# Side-chain swaps in a minibinder against a bacterial prolyl isomerase

The target was a bacterial peptidyl-prolyl cis-trans isomerase, an enzyme that speeds rotation about the peptide bond preceding proline. Its site comprised a hydrophobic pocket, flanking polar loops and a patch near the N-terminus.

Target sequence: MPEPSIKNALEGNKTAAELPIGGGKAPEAGDVPQTGTFQVAFTTTAGPFTIEVDRSWAPIGAQRFHDLVASGFYNDAGFFRVLKDFMVQFGLPADPANIARWGVISDDPVVKSNKPSYVSFATAGPNSRTTQIFINYEDNANLDDQGFSPFGRVIEGMENVRRINGQYGQTPDQGQIRTQGNTYLKKNFQDLDYVVSATFVTEEAGGEEEAD

Starting 74-residue binder: MSKSKSFVVITFEAEREDGSIYIVTIIYDPDQKHYEVYVRRKNKNYVSSDLAFRTASEVLSFIRRNKFKKVREL

Predicted structure:
Amino acid sequence: MPEPSIKNALEGNKTAAELPIGGGKAPEAGDVPQTGTFQVAFTTTAGPFTIEVDRSWAPIGAQRFHDLVASGFYNDAGFFRVLKDFMVQFGLPADPANIARWGVISDDPVVKSNKPSYVSFATAGPNSRTTQIFINYEDNANLDDQGFSPFGRVIEGMENVRRINGQYGQTPDQGQIRTQGNTYLKKNFQDLDYVVSATFVTEEAGGEEEAD
Amino acid sequence: MSKSKSFVVITFEAEREDGSIYIVTIIYDPDQKHYEVYVRRKNKNYVSSDLAFRTASEVLSFIRRNKFKKVREL
């Protein structure tokens, strides 16, 4: 069958029900741990910071973040959107080959407000969180009723998060990062800051026990 | 290097059942042979993540799943 015209389908003359319905099953709340905490130490070109995750805040998002960290997904990722009066956003991968395996997850109810230092996933609308996260610089409570559900907060090093280079604002193009990764970022935004590594904290920073 | 430029297929205002209004932009990249979808709230701060889809059918499934009803093209 030929591909449908997006514009024609949106005029209401064709129904999406007559077309293939894409998408696999997204995880639901009952599929993931509902409680527990863990910490992730980020080493970055702007200095270190630590995020503490509380699964009871956003269990679906917390598990996705856990799995992304465990896979090394955030290593070398650029801080590609930095708005000092709003938030810093990252979580597109350095290597574009790493993005395809991470599909959407279902929304969590919002039970914590988007306060300074609180961390939430970016979204493309309801039930569309994938890999990108942001750290709030300001009290962004107006995001709460839009479905941005914090899953953790920076407990150490927020001053370093605030030092992340904001000179490029939001000019890096997400599509170019998705397709070209760090080749695009390093060529066009030479002073950007990057995650160096993101690793689980066990009992003490610096690892009495092996990180995951 | 000679590349075909990405182009906007459509930008539209979409309403959801709860009355919330979104701005949805669908871009086709002929070099990558995929669609990119960007979503934001109208007149509100929003933290957008892009999504990429290989086919128009996948884009339309996304629109339906999110219950975005086109109110007007921009």
């Amino acid at each position: 069958m030929p591909e449908p015209s997006i514009k024609n389908a949106l005029e209401g003359n064709k129904t999406a029900a007559e077309l293939p319905i894409g998408g696999g099953k997204a995880p639901e709340a009952g599929d993931v741990p509902q409680t527990g905490t863990f910490q992730v130490a980020f080493t970055t070109t702007a200095g270190p910071f630590t995020i503490e995750v509380d699964r009871s805040w956003a269990p679906i998002g917390a598990q996705r973040f856990h799995d992304l960290v465990a896979s090394g997904f955030y290593n070398d990722a650029g801080f590609f959107r930095v708005l000092k009066d709003f938030m810093v956003q990252f979580g597109l991968p350095a290597d574009p080959a790493n993005i395809a395996r991470w599909g959407v997850i279902s929304d969590d109810p919002v039970v914590k407000s988007n306060k300074p230092s609180y961390v939430s996933f970016a979204t493309a609308g309801p039930n569309s969180r994938t890999t990108q996260i942001f750290i709030n610089y300001e009290d962004n409570a107006n995001l709460d009723d839009q479905g941005f559900s914090p899953f953790g907060r920076v407990i150490e090093g927020m001053e370093n998060v605030r030092r992340i280079n904001g000179q490029y604002g939001q000019t890096p193009d997400q599509g170019q990062i998705r397709t070209q990764g760090n080749t695009y970022l390093k060529k066009n935004f030479q002073d950007l800051d990057y995650v160096v590594s993101a690793t689980f904290v066990t009992e003490e920073a610096g690892g009495e026990e092996e990180a995951d | 290097m000679s590349k075909s430029k990405s182009f906007v297929v459509i930008t539209f205002e979409a309403e959801r059942e709860d009355g919330s209004i979104y701005i949805v932009t669908i871009i086709y990249d002929p070099d990558q042979k995929h669609y990119e979808v960007y979503v934001r709230r109208k007149n509100k701060n929003y933290v957008s993540s892009d999504l990429a889809f290989r086919t128009a059918s996948e884009v339309l499934s996304f629109i339906r799943r999110n219950k975005f009803k086109k109110v007007r093209e921009l």

Every structure and effect reported here came from computational prediction rather than measurement. Each design was made from, and compared with, the best one so far, called the template.

## Design 1: V47P+S49Q+S57N

Binder loop residue V47 sat among target F86, M87, Q89, A122, F134 and F148, while S49 lay against A122 and T123. Both made backbone hydrogen bonds with T123. Helix residue S57 hydrogen-bonded to target E3.

With these swaps introduced, predicted binding weakened, and the template was kept. P47 gained target L143 but lost M87, Q89 and A122, suggesting a poorer fit to the pocket. Q49 added hydrogen bonds to S128 and T130, while N57 traded E3 for P4.

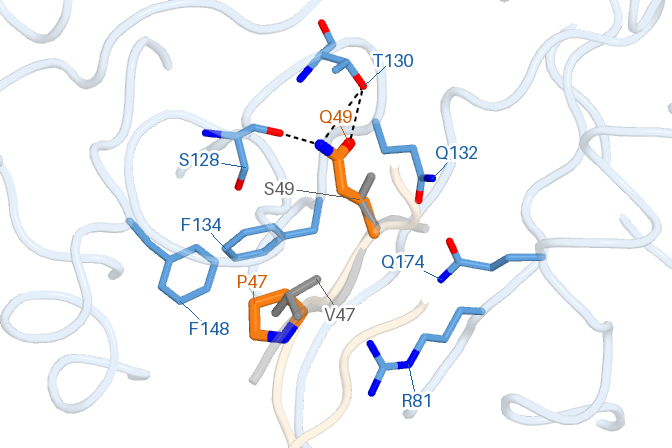
V47P+S49Q near target S128, T130, F134 and F148, with old side chains gray, new ones orange and target residues blue. Throughout, dashed lines are the polar contacts of just the one model drawn; only those that persist from model to model count as bonds in the text.

## Design 2: V47P+S57L+R65E

Alongside the pocket residue V47 and the E3-bonded S57, this design changed helix residue R65, which grazed target G22 and G23.

Its modelled interaction was weaker than the template's, and it was dropped. P47 again lost target M87 and Q89, L57 gave up the E3 bonds, and E65 found no lasting partner. Proline was a plausible shared cause, although both designs carrying it also changed position 57.

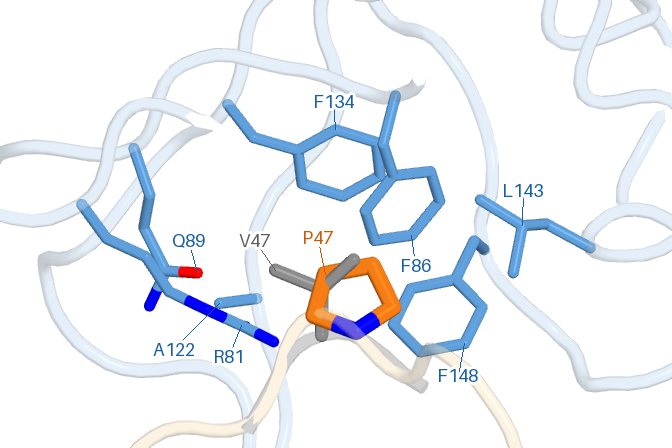
V47P among target F86, Q89, A122, F134, L143 and F148.

## Design 3: I10M+L51F

Both binder positions lay in strands, with I10 against target K7 and L10, and L51 against target A124.

The pair likely made a far looser binder and was discarded. No reliable bound arrangement emerged, so new contacts could not be read. Flexible methionine or bulky phenylalanine may have disturbed a close fit.

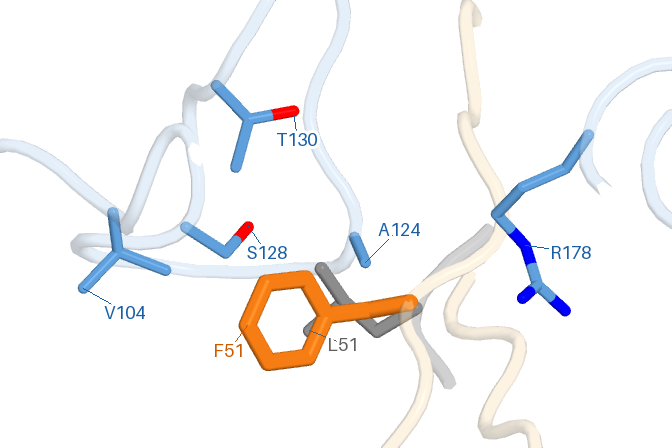
L51F near target V104, A124, S128, T130 and R178.

## Design 4: F12M+R41E+F68Y

Binder strand residues F12 and R41 contacted target L10 and Q146, respectively. Loop residue F68 only brushed target A124.

Compared with the template, this design showed a large predicted loss of affinity and was set aside. Its placement was uncertain, leaving the cause open. Losing the aromatic ring at 12 or reversing the charge at 41 could have contributed.

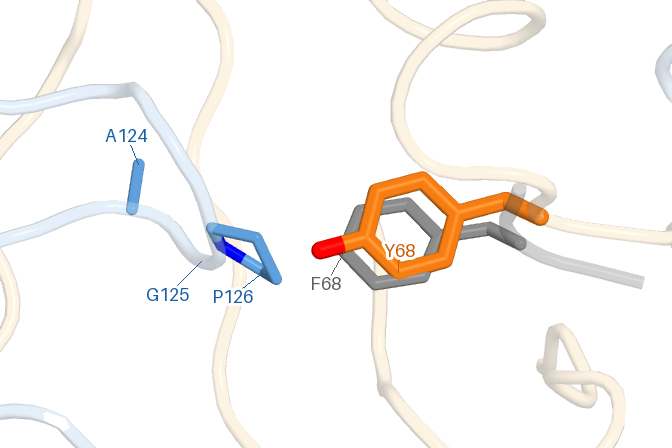
F68Y beside target A124, G125 and P126.

## Design 5: K3R+N66R

K3, in the binder's N-terminal loop, had no persistent target contact. Helix residue N66 lightly touched target G125 and P126.

Predicted affinity increased greatly, and this design became the template. R3 formed a salt bridge with target D173, while R66 hydrogen-bonded to S128 and the backbone of P126 and N127. Arginine's length and multiple hydrogen-bond donors probably brought these partners within reach, although neither swap was tested alone.

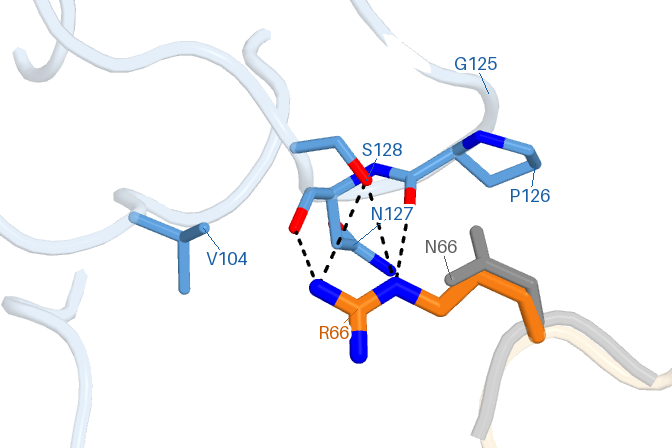
N66R near target V104, G125, P126, N127 and S128.

## Design 6: S20K+S49Q+S57R

In the new template, binder strand residue S20 and helix residue S57 lacked stable target contacts. S49 lay against target A122, T123 and Q132, hydrogen-bonding to the last two.

With these swaps added, computed binding improved, and the design became the template. The longer Q49 kept the backbone bond to target T123 and exchanged the Q132 bond for bonds to T130 and the S128 backbone. R57 rested against P4, and K20 skimmed D145. Glutamine appeared to suit this polar loop, but similar bonds had not rescued design 1, so its share of the gain was uncertain.

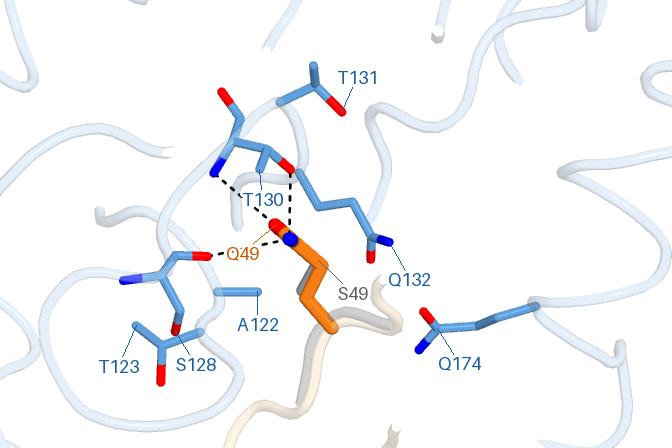
S49Q near target T123, S128, T130 and Q132.

## Design 7: Y46I+S48V+R64G

Binder loop residue Y46 contacted target T123 and F148 and hydrogen-bonded to the G125 backbone. The backbone of S48 bonded to target Q89 and Q174, and helix residue R64 bonded to the backbone of target A17.

The modelled interaction was far weaker than the template's, with no dependable docking, and the design was dropped. Isoleucine lacked tyrosine's ring and hydroxyl, valine added bulk, and glycine may have loosened the helix.

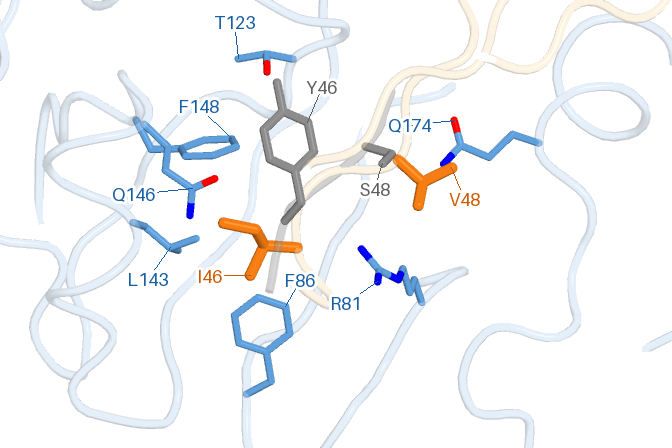
Y46I+S48V laid onto the template's pose, near target F86, T123, F148 and Q174.

## Design 8: S48V+R64G

This design kept binder Y46 while changing S48, next to target Q89 and Q174, and R64, next to target A17.

The pair likely made a much looser binder and was not retained. The complex was again poorly defined, so Y46I was not required for such a loss. Valine could in principle keep serine's backbone bonds, but its branching may have distorted the loop.

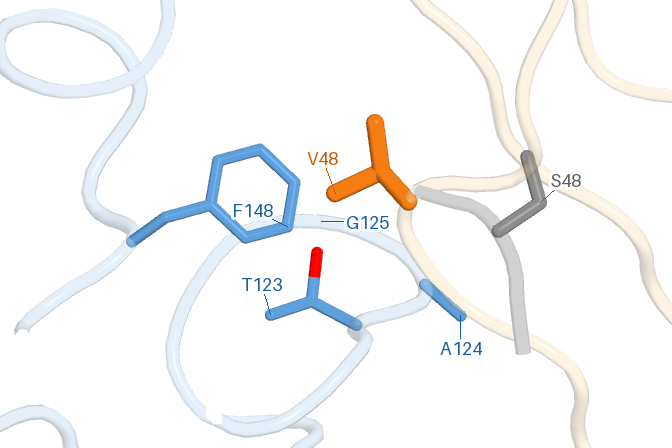
S48V laid onto the template's pose, near target T123, A124, G125 and F148.

## Design 9: V47P+S48V

These adjacent binder residues filled the target pocket (V47) and bonded to target Q89 and Q174 (S48).

The design showed a large computed loss of affinity, and the template stood. No trustworthy placement was found, unlike in the earlier V47P designs, which added to the suspicion on S48V.

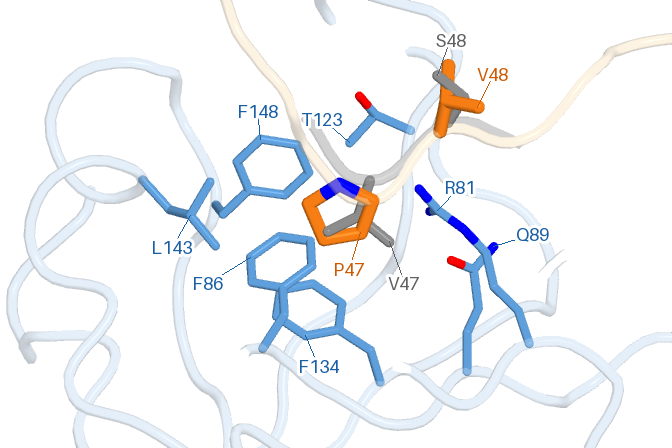
V47P+S48V near target F86, Q89, T123, F134 and F148.

## Design 10: D50V+A52P

Binder loop residue D50 formed a salt bridge with target R178, a hydrogen bond to Q132, and backbone bonds to Q174 and R178. Strand residue A52 also contacted target R178.

Predicted affinity decreased sharply, and the swaps were discarded. New contacts could not be assigned. Valine could not supply the salt bridge, and proline, lacking a backbone NH, may have disrupted the strand.

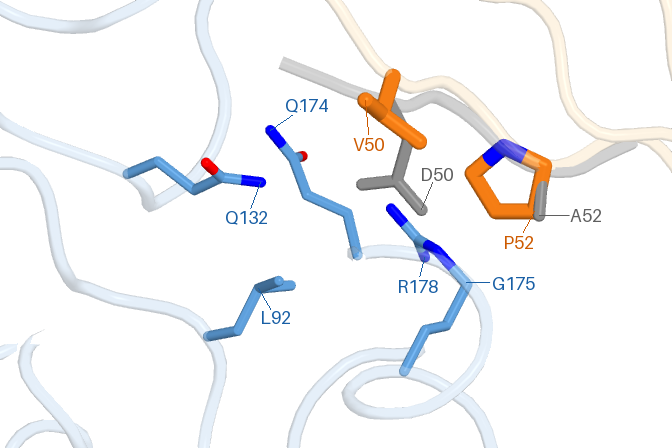
D50V+A52P laid onto the template's pose, near target Q132, Q174 and R178.

## Design 11: Y46I+A52P+S61A

Binder Y46 lay against target T123 and F148, and A52 against R178. Helix residue S61 made only glancing contact with target P20.

With these swaps, modelled binding weakened greatly, and the template was kept. No binding position was well supported. The lost tyrosine and the strand proline seemed likelier causes than the small change at 61.

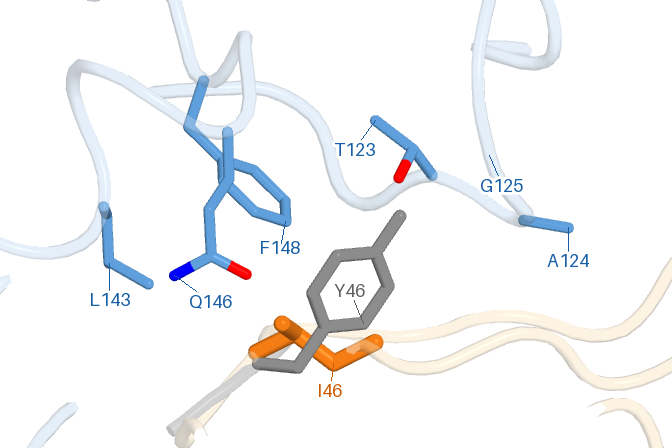
Y46I near target T123, G125, Q146 and F148.

## Design 12: A52P+R57D

Binder A52 contacted target R178, and R57 contacted target P4.

The predicted interaction was much weaker than the template's, with no settled arrangement, and the design was dropped. Aspartate brought negative charge toward the target's acidic E3 and E18, but A52P could equally have explained the result.

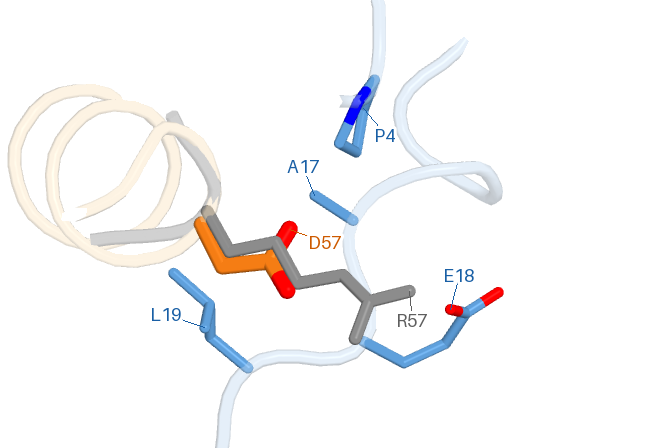
R57D laid onto the template's pose, near target P4, A17, E18 and L19.

## Design 13: I10S+D50V+A52P

Binder I10 lay against target K7 and L10, while D50 and A52 both engaged target R178.

The combination likely made a far looser binder and was set aside without a reliable placement. Serine removed hydrophobic surface, but D50V+A52P had already produced a large loss, masking any effect of I10S.

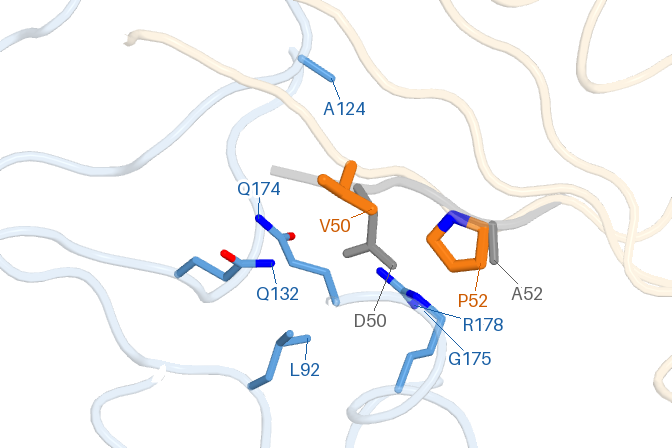
D50V+A52P laid onto the template's pose, near target L92, Q132, Q174 and R178.

## Design 14: S48V+A52P

Binder S48 bonded through its backbone to target Q89 and Q174, and A52 touched target R178.

This design showed a large predicted loss of affinity and was not kept. Its docking was unresolved. Both swaps restricted backbone geometry, and each had accompanied large losses without the other.

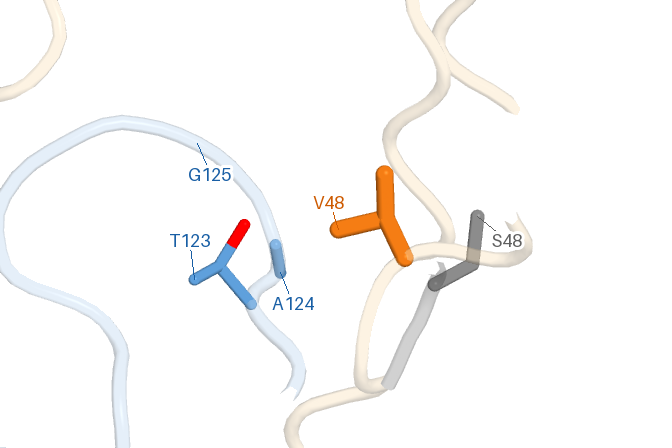
S48V laid onto the template's pose, beside target T123, A124 and G125.

## Design 15: V47P+S48V+D50V

These binder loop residues contacted the target pocket (V47), Q89 and Q174 (S48), and Q132 and R178 (D50).

Computed affinity decreased greatly, and the template remained. No credible complex emerged, perhaps because the swaps altered the loop's shape and removed its salt bridge together.

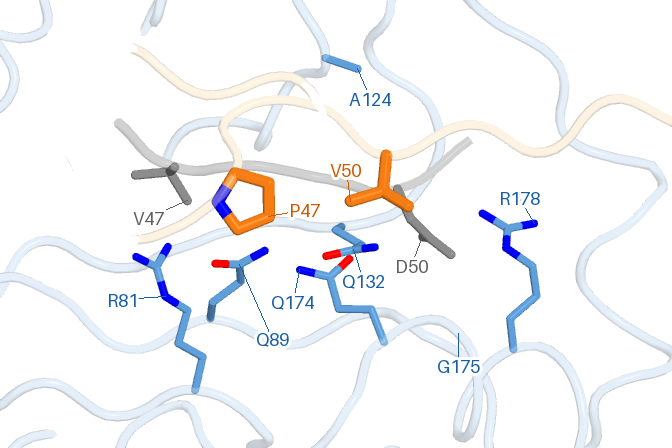
V47P+D50V laid onto the template's pose, near target Q89, Q132, Q174 and R178.

## The final design

Design 6 was the best overall, carrying K3R+S20K+S49Q+S57R+N66R. Its interface was confidently modelled, and its predicted binding was far stronger than that of the starting binder.

Final sequence: MSRSKSFVVITFEAEREDGKIYIVTIIYDPDQKHYEVYVRRKNKNYVSQDLAFRTAREVLSFIRRRKFKKVREL

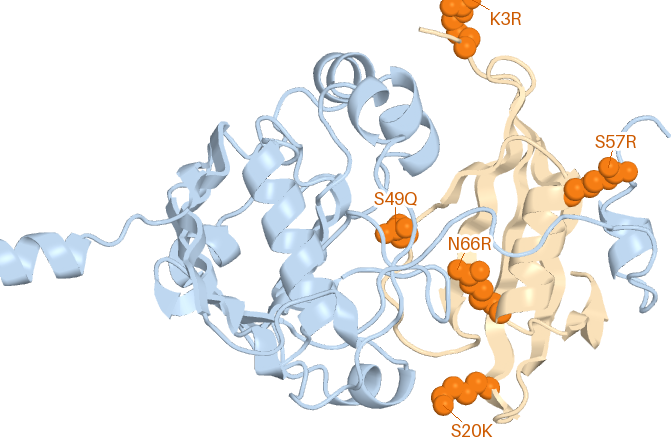
The whole final complex, with the target pale blue, the binder pale orange and side chains that differ from the start as orange spheres.

## What the target wants from a binder

The predictions favored an intact central binder loop: aromatic Y46 against target F148, compact hydrophobic V47 in the pocket, small S48, and acidic D50 paired with target R178. Hydrophobic binder residues, including I10, F12 and L60, covered the patch formed by target I6 and L10, while L51 met A124.

Around this core, the predictions favored long polar side chains. Binder R66 and Q49 hydrogen-bonded to the target loop from P126 to T130. Basic residues at 3, 20 and 57 accompanied the gains, although the R3 salt bridge did not persist in the final model.

The changes to avoid, by the same predictions, were proline at 47 or 52, valine at 48 or 50, and loss of the tyrosine at 46. Since no swap was made alone, these preferences were inferences from recurring combinations.